Designing an antibody against an HPt domain

The HPt domain-containing protein from Oceanospirillales poses a problem of mixed chemistry. The site addressed here is mostly helical, and its glycines and hydrophobic side chains lie close to acidic and basic ones. A binder must cover the nonpolar surface without burying a charge or a hydrogen-bonding group that has no partner.

Target sequence: MLEEIMEDEFPELIQVYIADSDPRIKALQQALDAKDCTELRHISHSFKGASGNIAALPLADLCFKLEEEARNDSLENITSLISRIDNEYQSVRSILLSLVS

Starting antibody Fv: VH: DVQLQESGPSLVKPSQTLSLTCSVTGDSIDDDHWSWIRKFPGNRLEYMGYVSYSGFTFYNPSLKSRISITRDTSKNQYYLDLNSVTTEDTATYYCANMPGQYWGQGTLVTVSA VL: DIVLTQSPATLSVTPGNSVSLSCRASQSVDDFLHWYQQKSHESPRLLIKFASERASGIPSRFSGSGSGTDFTLSINSVETEDFGMYFCQQYATAPITFGGGTKLEIK

Predicted structure:
Amino acid sequence: MLEEIMEDEFPELIQVYIADSDPRIKALQQALDAKDCTELRHISHSFKGASGNIAALPLADLCFKLEEEARNDSLENITSLISRIDNEYQSVRSILLSLVS
Amino acid sequence: DVQLQESGPSLVKPSQTLSLTCSVTGDSIDDDHWSWIRKFPGNRLEYMGYVSYSGFTFYNPSLKSRISITRDTSKNQYYLDLNSVTTEDTATYYCANMPGQYWGQGTLVTVSA
Amino acid sequence: DIVLTQSPATLSVTPGNSVSLSCRASQSVDDFLHWYQQKSHESPRLLIKFASERASGIPSRFSGSGSGTDFTLSINSVETEDFGMYFCQQYATAPITFGGGTKLEIK
Repeated sequence: MLEEIMEDEFPELIQVYIADSDPRIKALQQALDAKDCTELRHISHSFKGASGNIAALPLADLCFKLEEEARNDSLENITSLISRIDNEYQSVRSILLSLVS
Repeated sequence: DVQLQESGPSLVKPSQTLSLTCSVTGDSIDDDHWSWIRKFPGNRLEYMGYVSYSGFTFYNPSLKSRISITRDTSKNQYYLDLNSVTTEDTATYYCANMPGQYWGQGTLVTVSA
Repeated sequence: DIVLTQSPATLSVTPGNSVSLSCRASQSVDDFLHWYQQKSHESPRLLIKFASERASGIPSRFSGSGSGTDFTLSINSVETEDFGMYFCQQYATAPITFGGGTKLEIK
């Protein structure tokens, strides 16, 4: 999906996405540490949208799952889910950087 | 409650453009990504593409020279245009949000001379 | 393109019995696989996300398992409303693709 389309505007979109999403990973961990389900829901919602906007569909769906868990105040699986989101994001990030280099 | 509804012609002649509208109620199209999927006779499904919440489009490569997905946020609608149709484009066309939680009812489009 | 092969093409079952439907991917899709149900004259309905997670409102008799290339949808104690088509869908690699479907019908 990520390699499907490269348009003139995608290099700038990629740089913005990474600049916005690097902090999102840290903010997710901080919100988890604070047990802040409202903040978890807001960050995951934003991350879901941004990831779909660049066709990172697995990451978008993981973020959607986190948004659902946070909306239901279901903290039991959120630690492992955030770790998985981080891993997927790092893979996406690496691919995106290779496309603009 | 999010609802999606396809509309457009049920019969299109070969070589013409198939044009469909998806009307979305209960959510803003700025808040999700929106897809077109079709089901051929014989129950084969094909994912055609989607438009992102900020207006970027992603198309199935098999359709890339013929497909266009656009949107009108003021009407809360998004659209499918499929150019140069043949009888092989006869299918039921669905609009859906990207996660697949919400689907339209589907509209059968027949391509026939 | 990733090819998803569903088997069997048709599965006849007496209500009350349990069944398993297979979906095999031509390359690994991890767990980025959905299952849909489509009854006659209806739109597809999302059943299972992430290979194994029931979507909202889906009865517990539906379960999914597998990762990588081999996936199973299980229906315990099939009910009459369960008859119809079942499709798997992968979204790990573009383009998004669907399996050819399994028809579940009354024996």

All structures and binding effects described here come from calculation, with no experimental measurement. Heavy- and light-chain residues carry the prefixes H: and L:, and target residues have none. Numbering runs sequentially along each chain. Each variant is built on, and compared with, the best design so far, called the reference.

In the starting model, the heavy chain covers G49, G52 and N53 and reaches I5, L13 and F64. The light chain lies across P58, D61 and L62, with salt bridges to K65, E68 and R84. Both chains touch L57.

1. L:F32R in CDR-L1 and L:F50Y in CDR-L2 together give a far poorer predicted binder. In the reference, L:F32 rests on P58 and L62, and L:F50 on D61, L62 and K65. The variant cannot be placed reliably on the target, so its contacts are unknown. A charged arginine may be ill suited to the nonpolar patch at P58 and L62, but this pair does not separate the two effects. Neither mutation is kept.

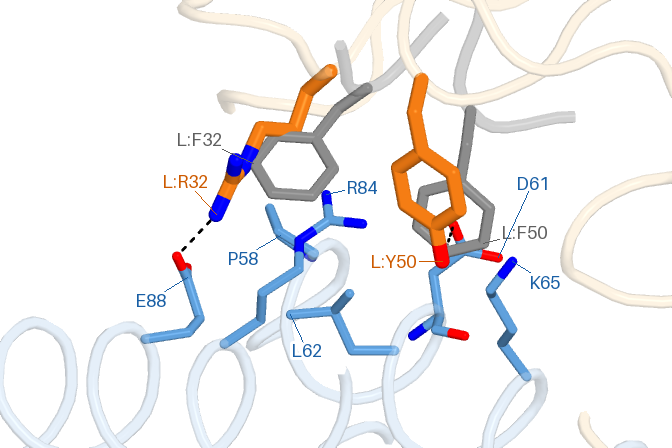
L:F32R and L:F50Y near P58, D61, L62 and K65, with old side chains in gray, new ones in orange and target residues in blue. These views use one predicted model apiece and draw its polar contacts as dashes; the discussion ignores those that don't recur across predictions.

2. With H:Y59K in CDR-H2, L:F32Y in CDR-L1, and L:F50Y and L:E53D in CDR-L2, predicted affinity decreases sharply. Again no dependable binding arrangement emerges. H:Y59 only grazes E4 in the reference, whereas L:E53 forms a salt bridge with K65. The shorter aspartate might fail to reach that lysine, and both phenylalanines gain hydroxyls that need partners. No single cause can be assigned, and the set is discarded.

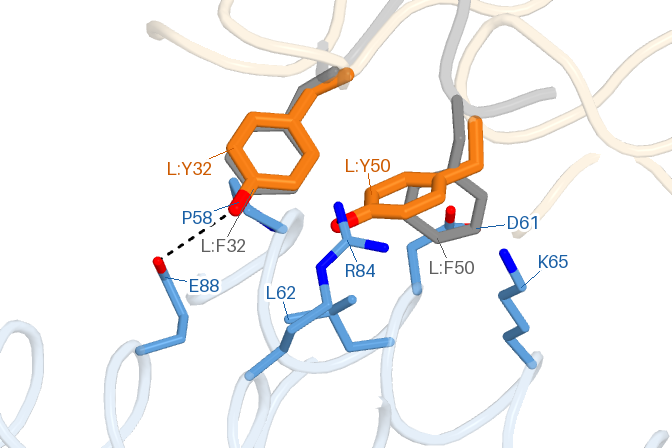
L:F32Y and L:F50Y beside P58, D61, L62 and K65.

3. The CDR-L1 mutation L:H34E leaves predicted affinity essentially unchanged. The histidine makes only marginal contact with D61, and the glutamate brings a second negative charge near it. Repulsion might be expected, yet no clear penalty appears, perhaps because this position is at the fringe of the contact. The reference keeps its histidine.

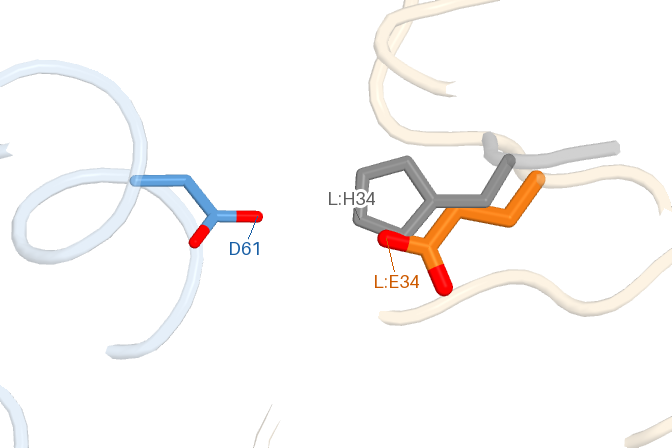
L:H34E next to D61.

4. A variant carrying H:M98V in CDR-H3 and L:F50Y in CDR-L2 scores level with the reference. The short valine largely gives up the contact that methionine makes with L57. The tyrosine still lies against K65 but no longer against D61 or L62. These contacts therefore seem to have some slack, although neither mutation is adopted. The tolerance of L:F50Y here also points toward L:F32R as the likelier problem in variant 1.

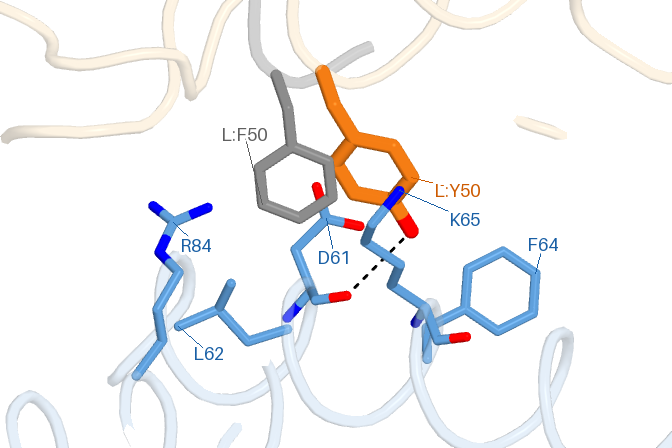
L:F50Y with D61, L62 and K65.

5. The combination of H:S54Y and H:Y59H in CDR-H2, L:K49Y in the framework and L:E53T in CDR-L2 is predicted to diminish binding greatly. In the reference, H:S54 hydrogen-bonds to N53, L:K49 pairs with E68, and L:E53 pairs with K65. The variant removes both of these binder charges and puts a bulky ring in place of the small serine. Any of these changes could matter, but the model offers no trustworthy complex in which to check. All four mutations are dropped.

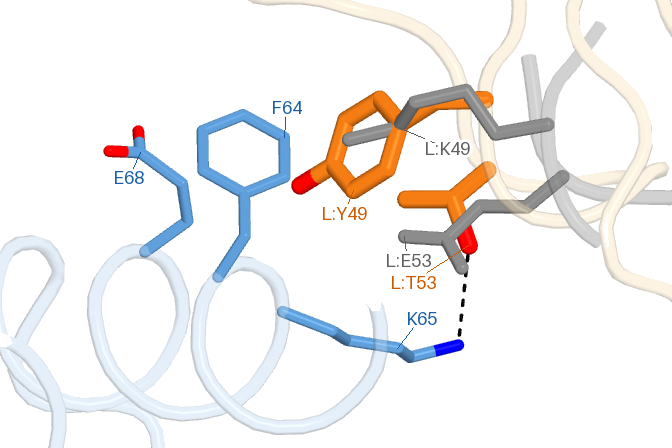
L:K49Y and L:E53T near F64, K65 and E68.

6. Combining H:Y50I and H:Y53N in CDR-H2 with L:Y91P and L:T93L in CDR-L3 yields a design that scores far below the reference. Three tyrosines disappear at once. H:Y50 bonds to the backbone of G52 and A55, H:Y53 covers G49 and N53, and L:Y91 spans L57, P58 and D61, while L:T93 merely brushes M1. The new complex is too uncertain to inspect, though losing so much aromatic surface is a plausible cause. The reference stands.

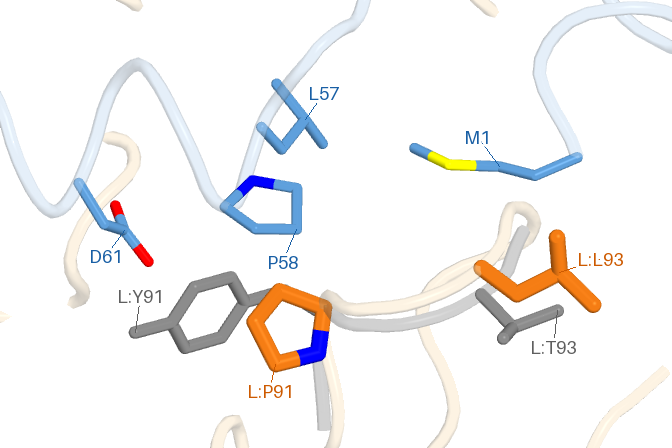
L:Y91P and L:T93L with M1, L57, P58 and D61.

7. On its own, L:Y91E in CDR-L3 makes a much poorer predicted binder. The tyrosine ring lies on L57 and P58, and the residue hydrogen-bonds to D61. The variant has no reliable placement, but a glutamate in the same spot would face two nonpolar residues and another carboxylate. Lost packing and charge repulsion probably act together. Unlike L:34, this position appears too central to accept an acid, and the tyrosine stays.

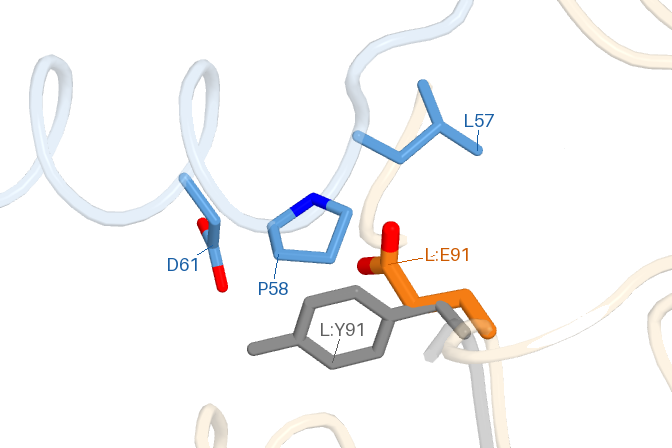
L:Y91E, laid onto the reference pose, beside L57, P58 and D61.

8. L:F32Y in CDR-L1 has no clear effect on predicted binding. The ring keeps P58 and leaves L62, and the new hydroxyl bonds to E88. Across the interface, H:D31 gains contacts with H45 and K48, while H:H33 and H:Y50 lose backbone hydrogen bonds to G49 and A55. Gains and losses apparently balance, so an added hydrogen bond need not improve a design. The mutation is not carried forward.

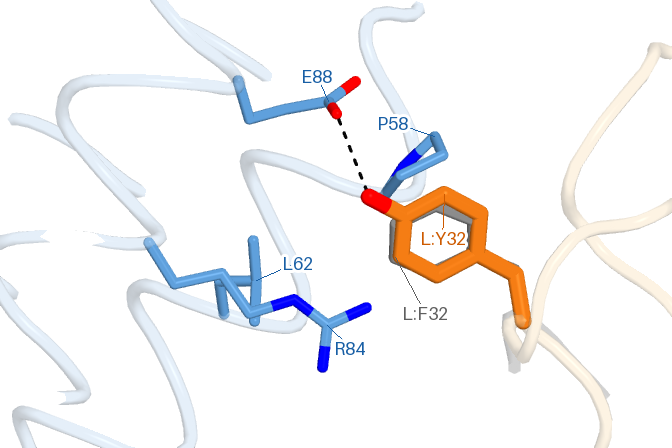
L:F32Y among P58, L62, R84 and E88.

9. H:P99R in CDR-H3 is predicted to boost binding. Proline contacts only F64. Arginine preserves that contact and adds a salt bridge to D61. It seems well matched to an aromatic ring beside an acid, since its long side chain can lie against the first while its charged tip reaches the second. This variant becomes the reference.

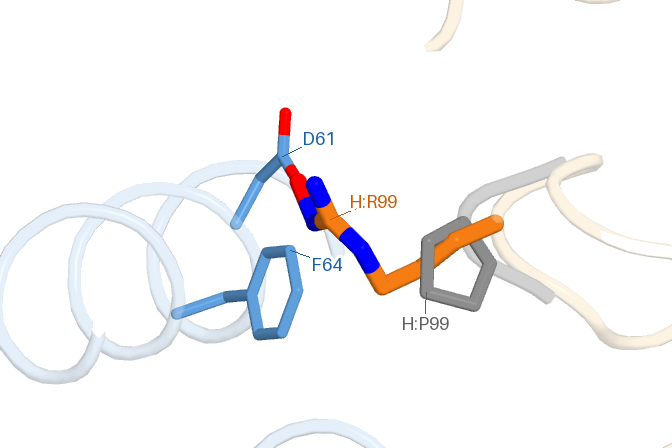
H:P99R with D61 and F64.

10. When H:H33F in CDR-H1, H:F58I in CDR-H2, H:M98Q in CDR-H3 and L:A94F in CDR-L3 are introduced together, predicted affinity increases. H:F33 gives up a backbone hydrogen bond and lies over G49 and G52, whose lack of side chains lets a flat ring approach the helix closely. The smaller H:I58 keeps I5 and A55 but releases N53 and I54. L:F94 extends from M1 to A55, and H:Q98 maintains contact with L57. Elsewhere, H:Y50 loses A55, H:Y53 loses a backbone bond to A50, and H:R99 comes near the like charge of K48. Better nonpolar fit may outweigh these costs, but the credit belongs to the group. All four mutations enter the reference.

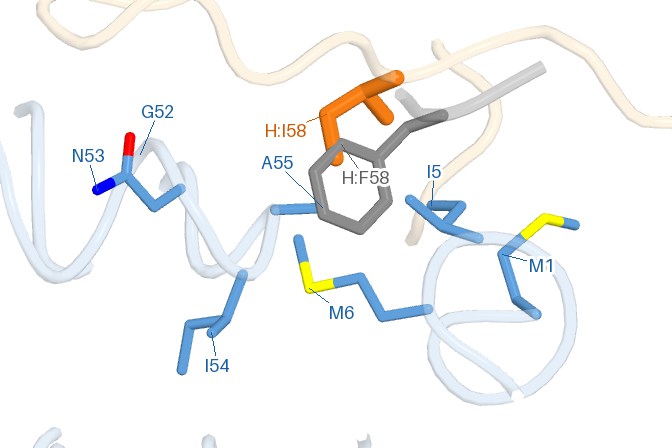
H:F58I near I5, N53, I54 and A55.

11. The CDR-H2 pair H:Y50F and H:S52A scores far below the new reference. Each mutation removes a hydroxyl. H:F50 still touches L57 but loses its packing on G52 and the bond to that residue's backbone, while H:A52 cannot hydrogen-bond to N53. H:F33 also slips off G49. At least one of the hydroxyls probably helps fix the heavy chain against this helix, and both are retained.

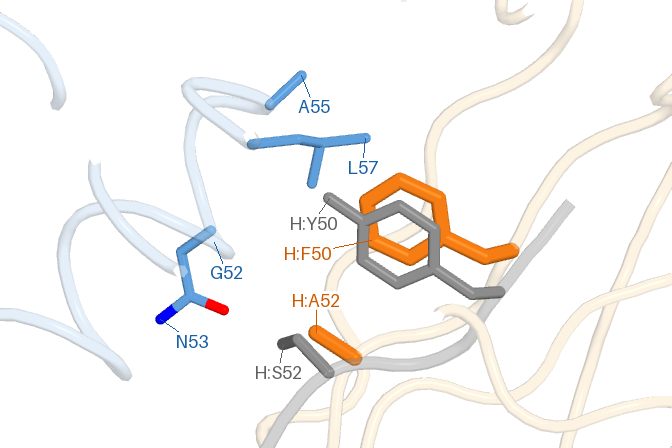
H:Y50F and H:S52A beside G52, N53, A55 and L57.

12. H:D32G in CDR-H1 with H:R99T in CDR-H3 gives a poorer predicted binder. Position H:32 has no lasting target contact in either form. Threonine at H:99 removes the positive charge near K48 but scarcely reaches F64, and H:Q98 loses L57. New bonds from the framework residue H:K64 to E4 and E7 do not make up the difference. Weaker CDR-H3 packing is a likely explanation, though the glycine could also contribute. The pair is set aside.

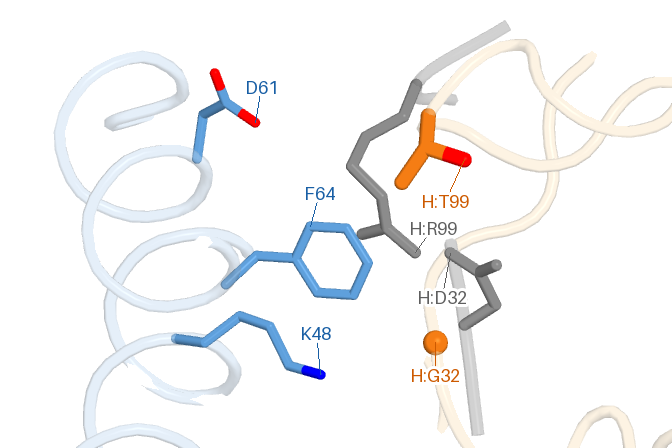
H:R99T and H:D32G, shown with K48, D61 and F64.

13. With H:R99N alone, predicted affinity decreases. Asparagine is polar but short and neutral, and like threonine it makes little contact with F64. Relieving the repulsion from K48 apparently does not repay what is lost with the arginine, which remains in the reference.

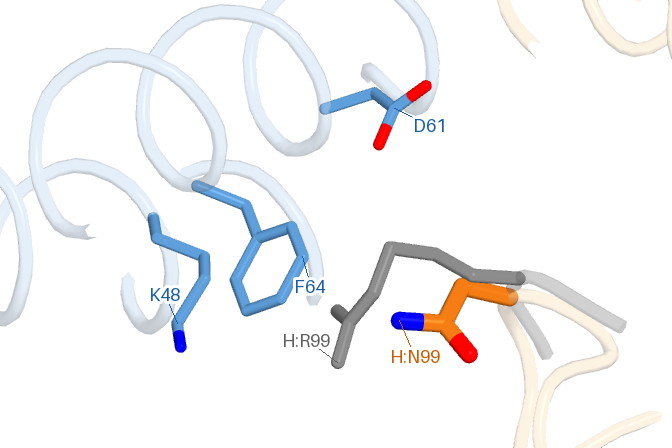
H:R99N near K48, D61 and F64.

14. H:R99I is predicted to diminish binding. Isoleucine does pack against F64, as the original proline does, so touching that ring cannot be the whole requirement. Arginine's charge and reach near D61 may supply the rest. The contacts leave this unproven, because the salt bridge of variant 9 is not a steady feature of the current reference. Arginine is again kept.

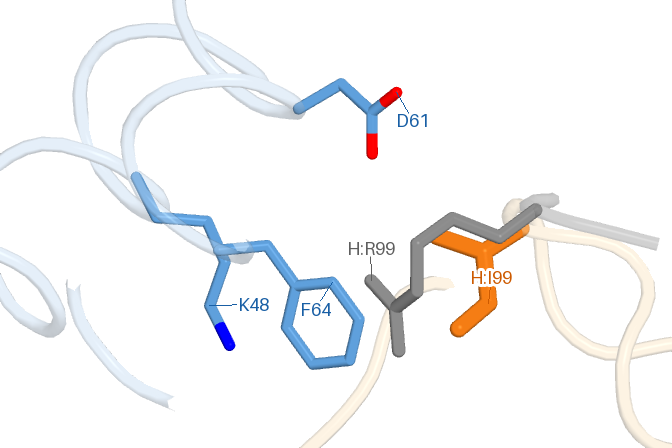
H:R99I with K48, D61 and F64.

15. H:F56H in CDR-H2 scores about the same as the reference. The smaller, more polar ring stays against N53 but loses L13, which suggests that the L13 contact contributes little. The phenylalanine is left in place.

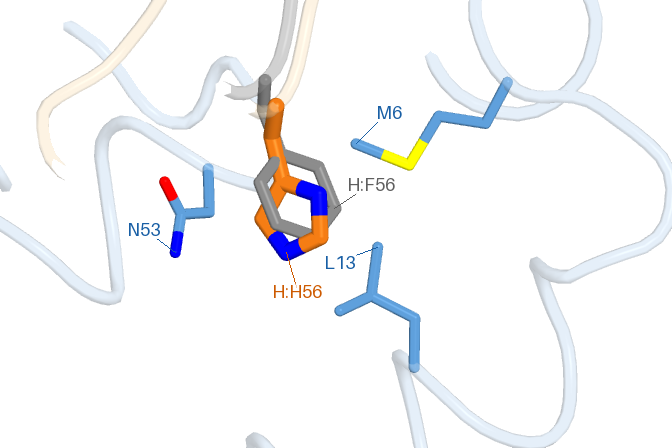
H:F56H beside M6, L13 and N53.

16. H:Y50A and H:Y53I in CDR-H2, joined by L:P95L and L:I96L in CDR-L3, lower predicted affinity steeply. H:A50 loses G52 and L57. H:I53 only skims N53, whereas the tyrosine covers H45, K48 and G49 and hydrogen-bonds to K48. L:L95 trades packing on M1 for a faint contact with I5, and L:L96 keeps L57. The antibody shifts on the target, bringing H:F56 onto F10 and I54 and restoring the bridge from H:R99 to D61, but H:F33 leaves G49. The two tyrosines plausibly anchor the preferred orientation, although neither is tested alone. None of these mutations is kept.

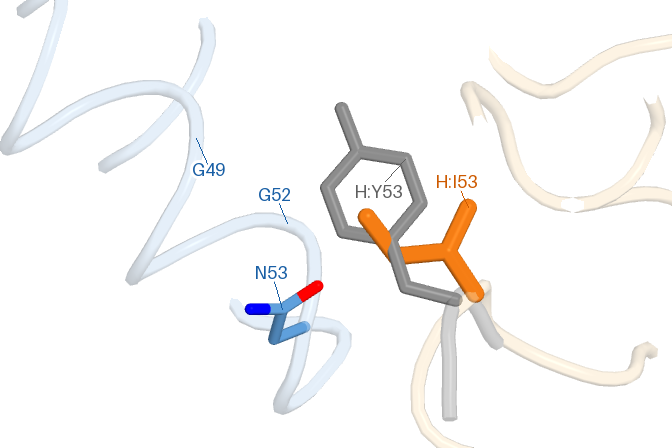
H:Y53I near G49, G52 and N53, with the old binder laid onto the new pose.

17. The CDR-L3 pair L:Y91F and L:A92R produces a better predicted binder. Phenylalanine keeps the packing on L57, P58 and D61 but gives up the hydrogen bond to D61, which now gains one from H:Q98. Where alanine hardly reaches P58, arginine lies against it and forms a salt bridge with E88. Read alongside variant 7, this suggests that the ring at L:91 matters more than its hydroxyl. The separate contributions are unknown, and both mutations are carried forward.

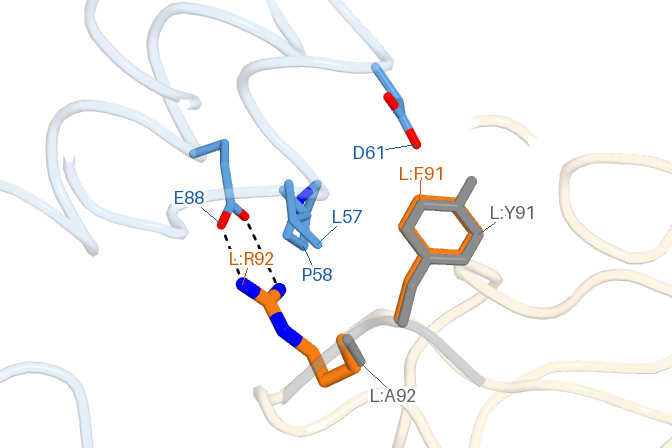
L:Y91F and L:A92R with L57, P58, D61 and E88.

Variant 17 is the best design overall. It carries H:H33F, H:F58I, H:M98Q, H:P99R, L:Y91F, L:A92R and L:A94F. Its interface is modelled with confidence, and its predicted binding is far stronger than that of the starting antibody.

Final sequence: VH: DVQLQESGPSLVKPSQTLSLTCSVTGDSIDDDFWSWIRKFPGNRLEYMGYVSYSGFTIYNPSLKSRISITRDTSKNQYYLDLNSVTTEDTATYYCANQRGQYWGQGTLVTVSA VL: DIVLTQSPATLSVTPGNSVSLSCRASQSVDDFLHWYQQKSHESPRLLIKFASERASGIPSRFSGSGSGTDFTLSINSVETEDFGMYFCQQFRTFPITFGGGTKLEIK

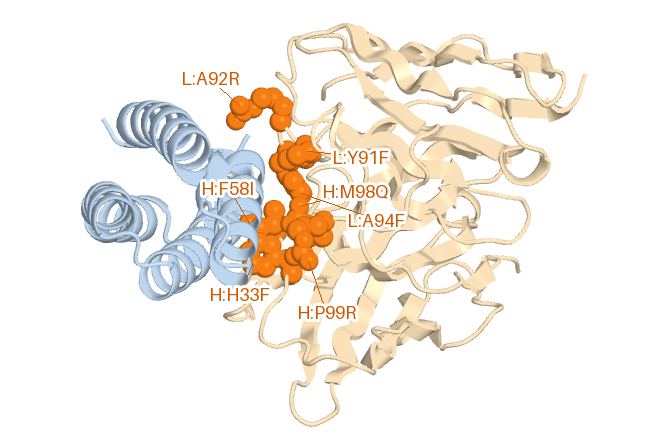
The whole final complex, with the target in pale blue, the binder in pale orange and side chains that differ from the start as orange spheres.

For this target, the predictions favor aromatic rings over the glycine-rich helix face and the L57–P58 patch, supplied by H:F33, H:Y50, H:Y53 and L:F91. They favor keeping the hydroxyls of H:Y50 and H:S52, directed at the G52 backbone and N53. Arginine at H:99, beside F64 and D61, is the best-supported single choice. Mutations tested only in groups support a second arginine at L:92 for E88, glutamine at H:98 for D61, and nonpolar side chains at H:58 and L:94 for I5 and A55. The salt bridges from L:D31 to R84 and from L:E53 to K65 persist in the final model, while L:34 and H:56 appear more permissive, and L:32 and L:50 accept either phenylalanine or tyrosine. The predictions argue against an acid at L:91, a short or neutral replacement at H:99, and stripping the CDR-H2 rings or hydroxyls. With less certainty, they also disfavor arginine at L:32.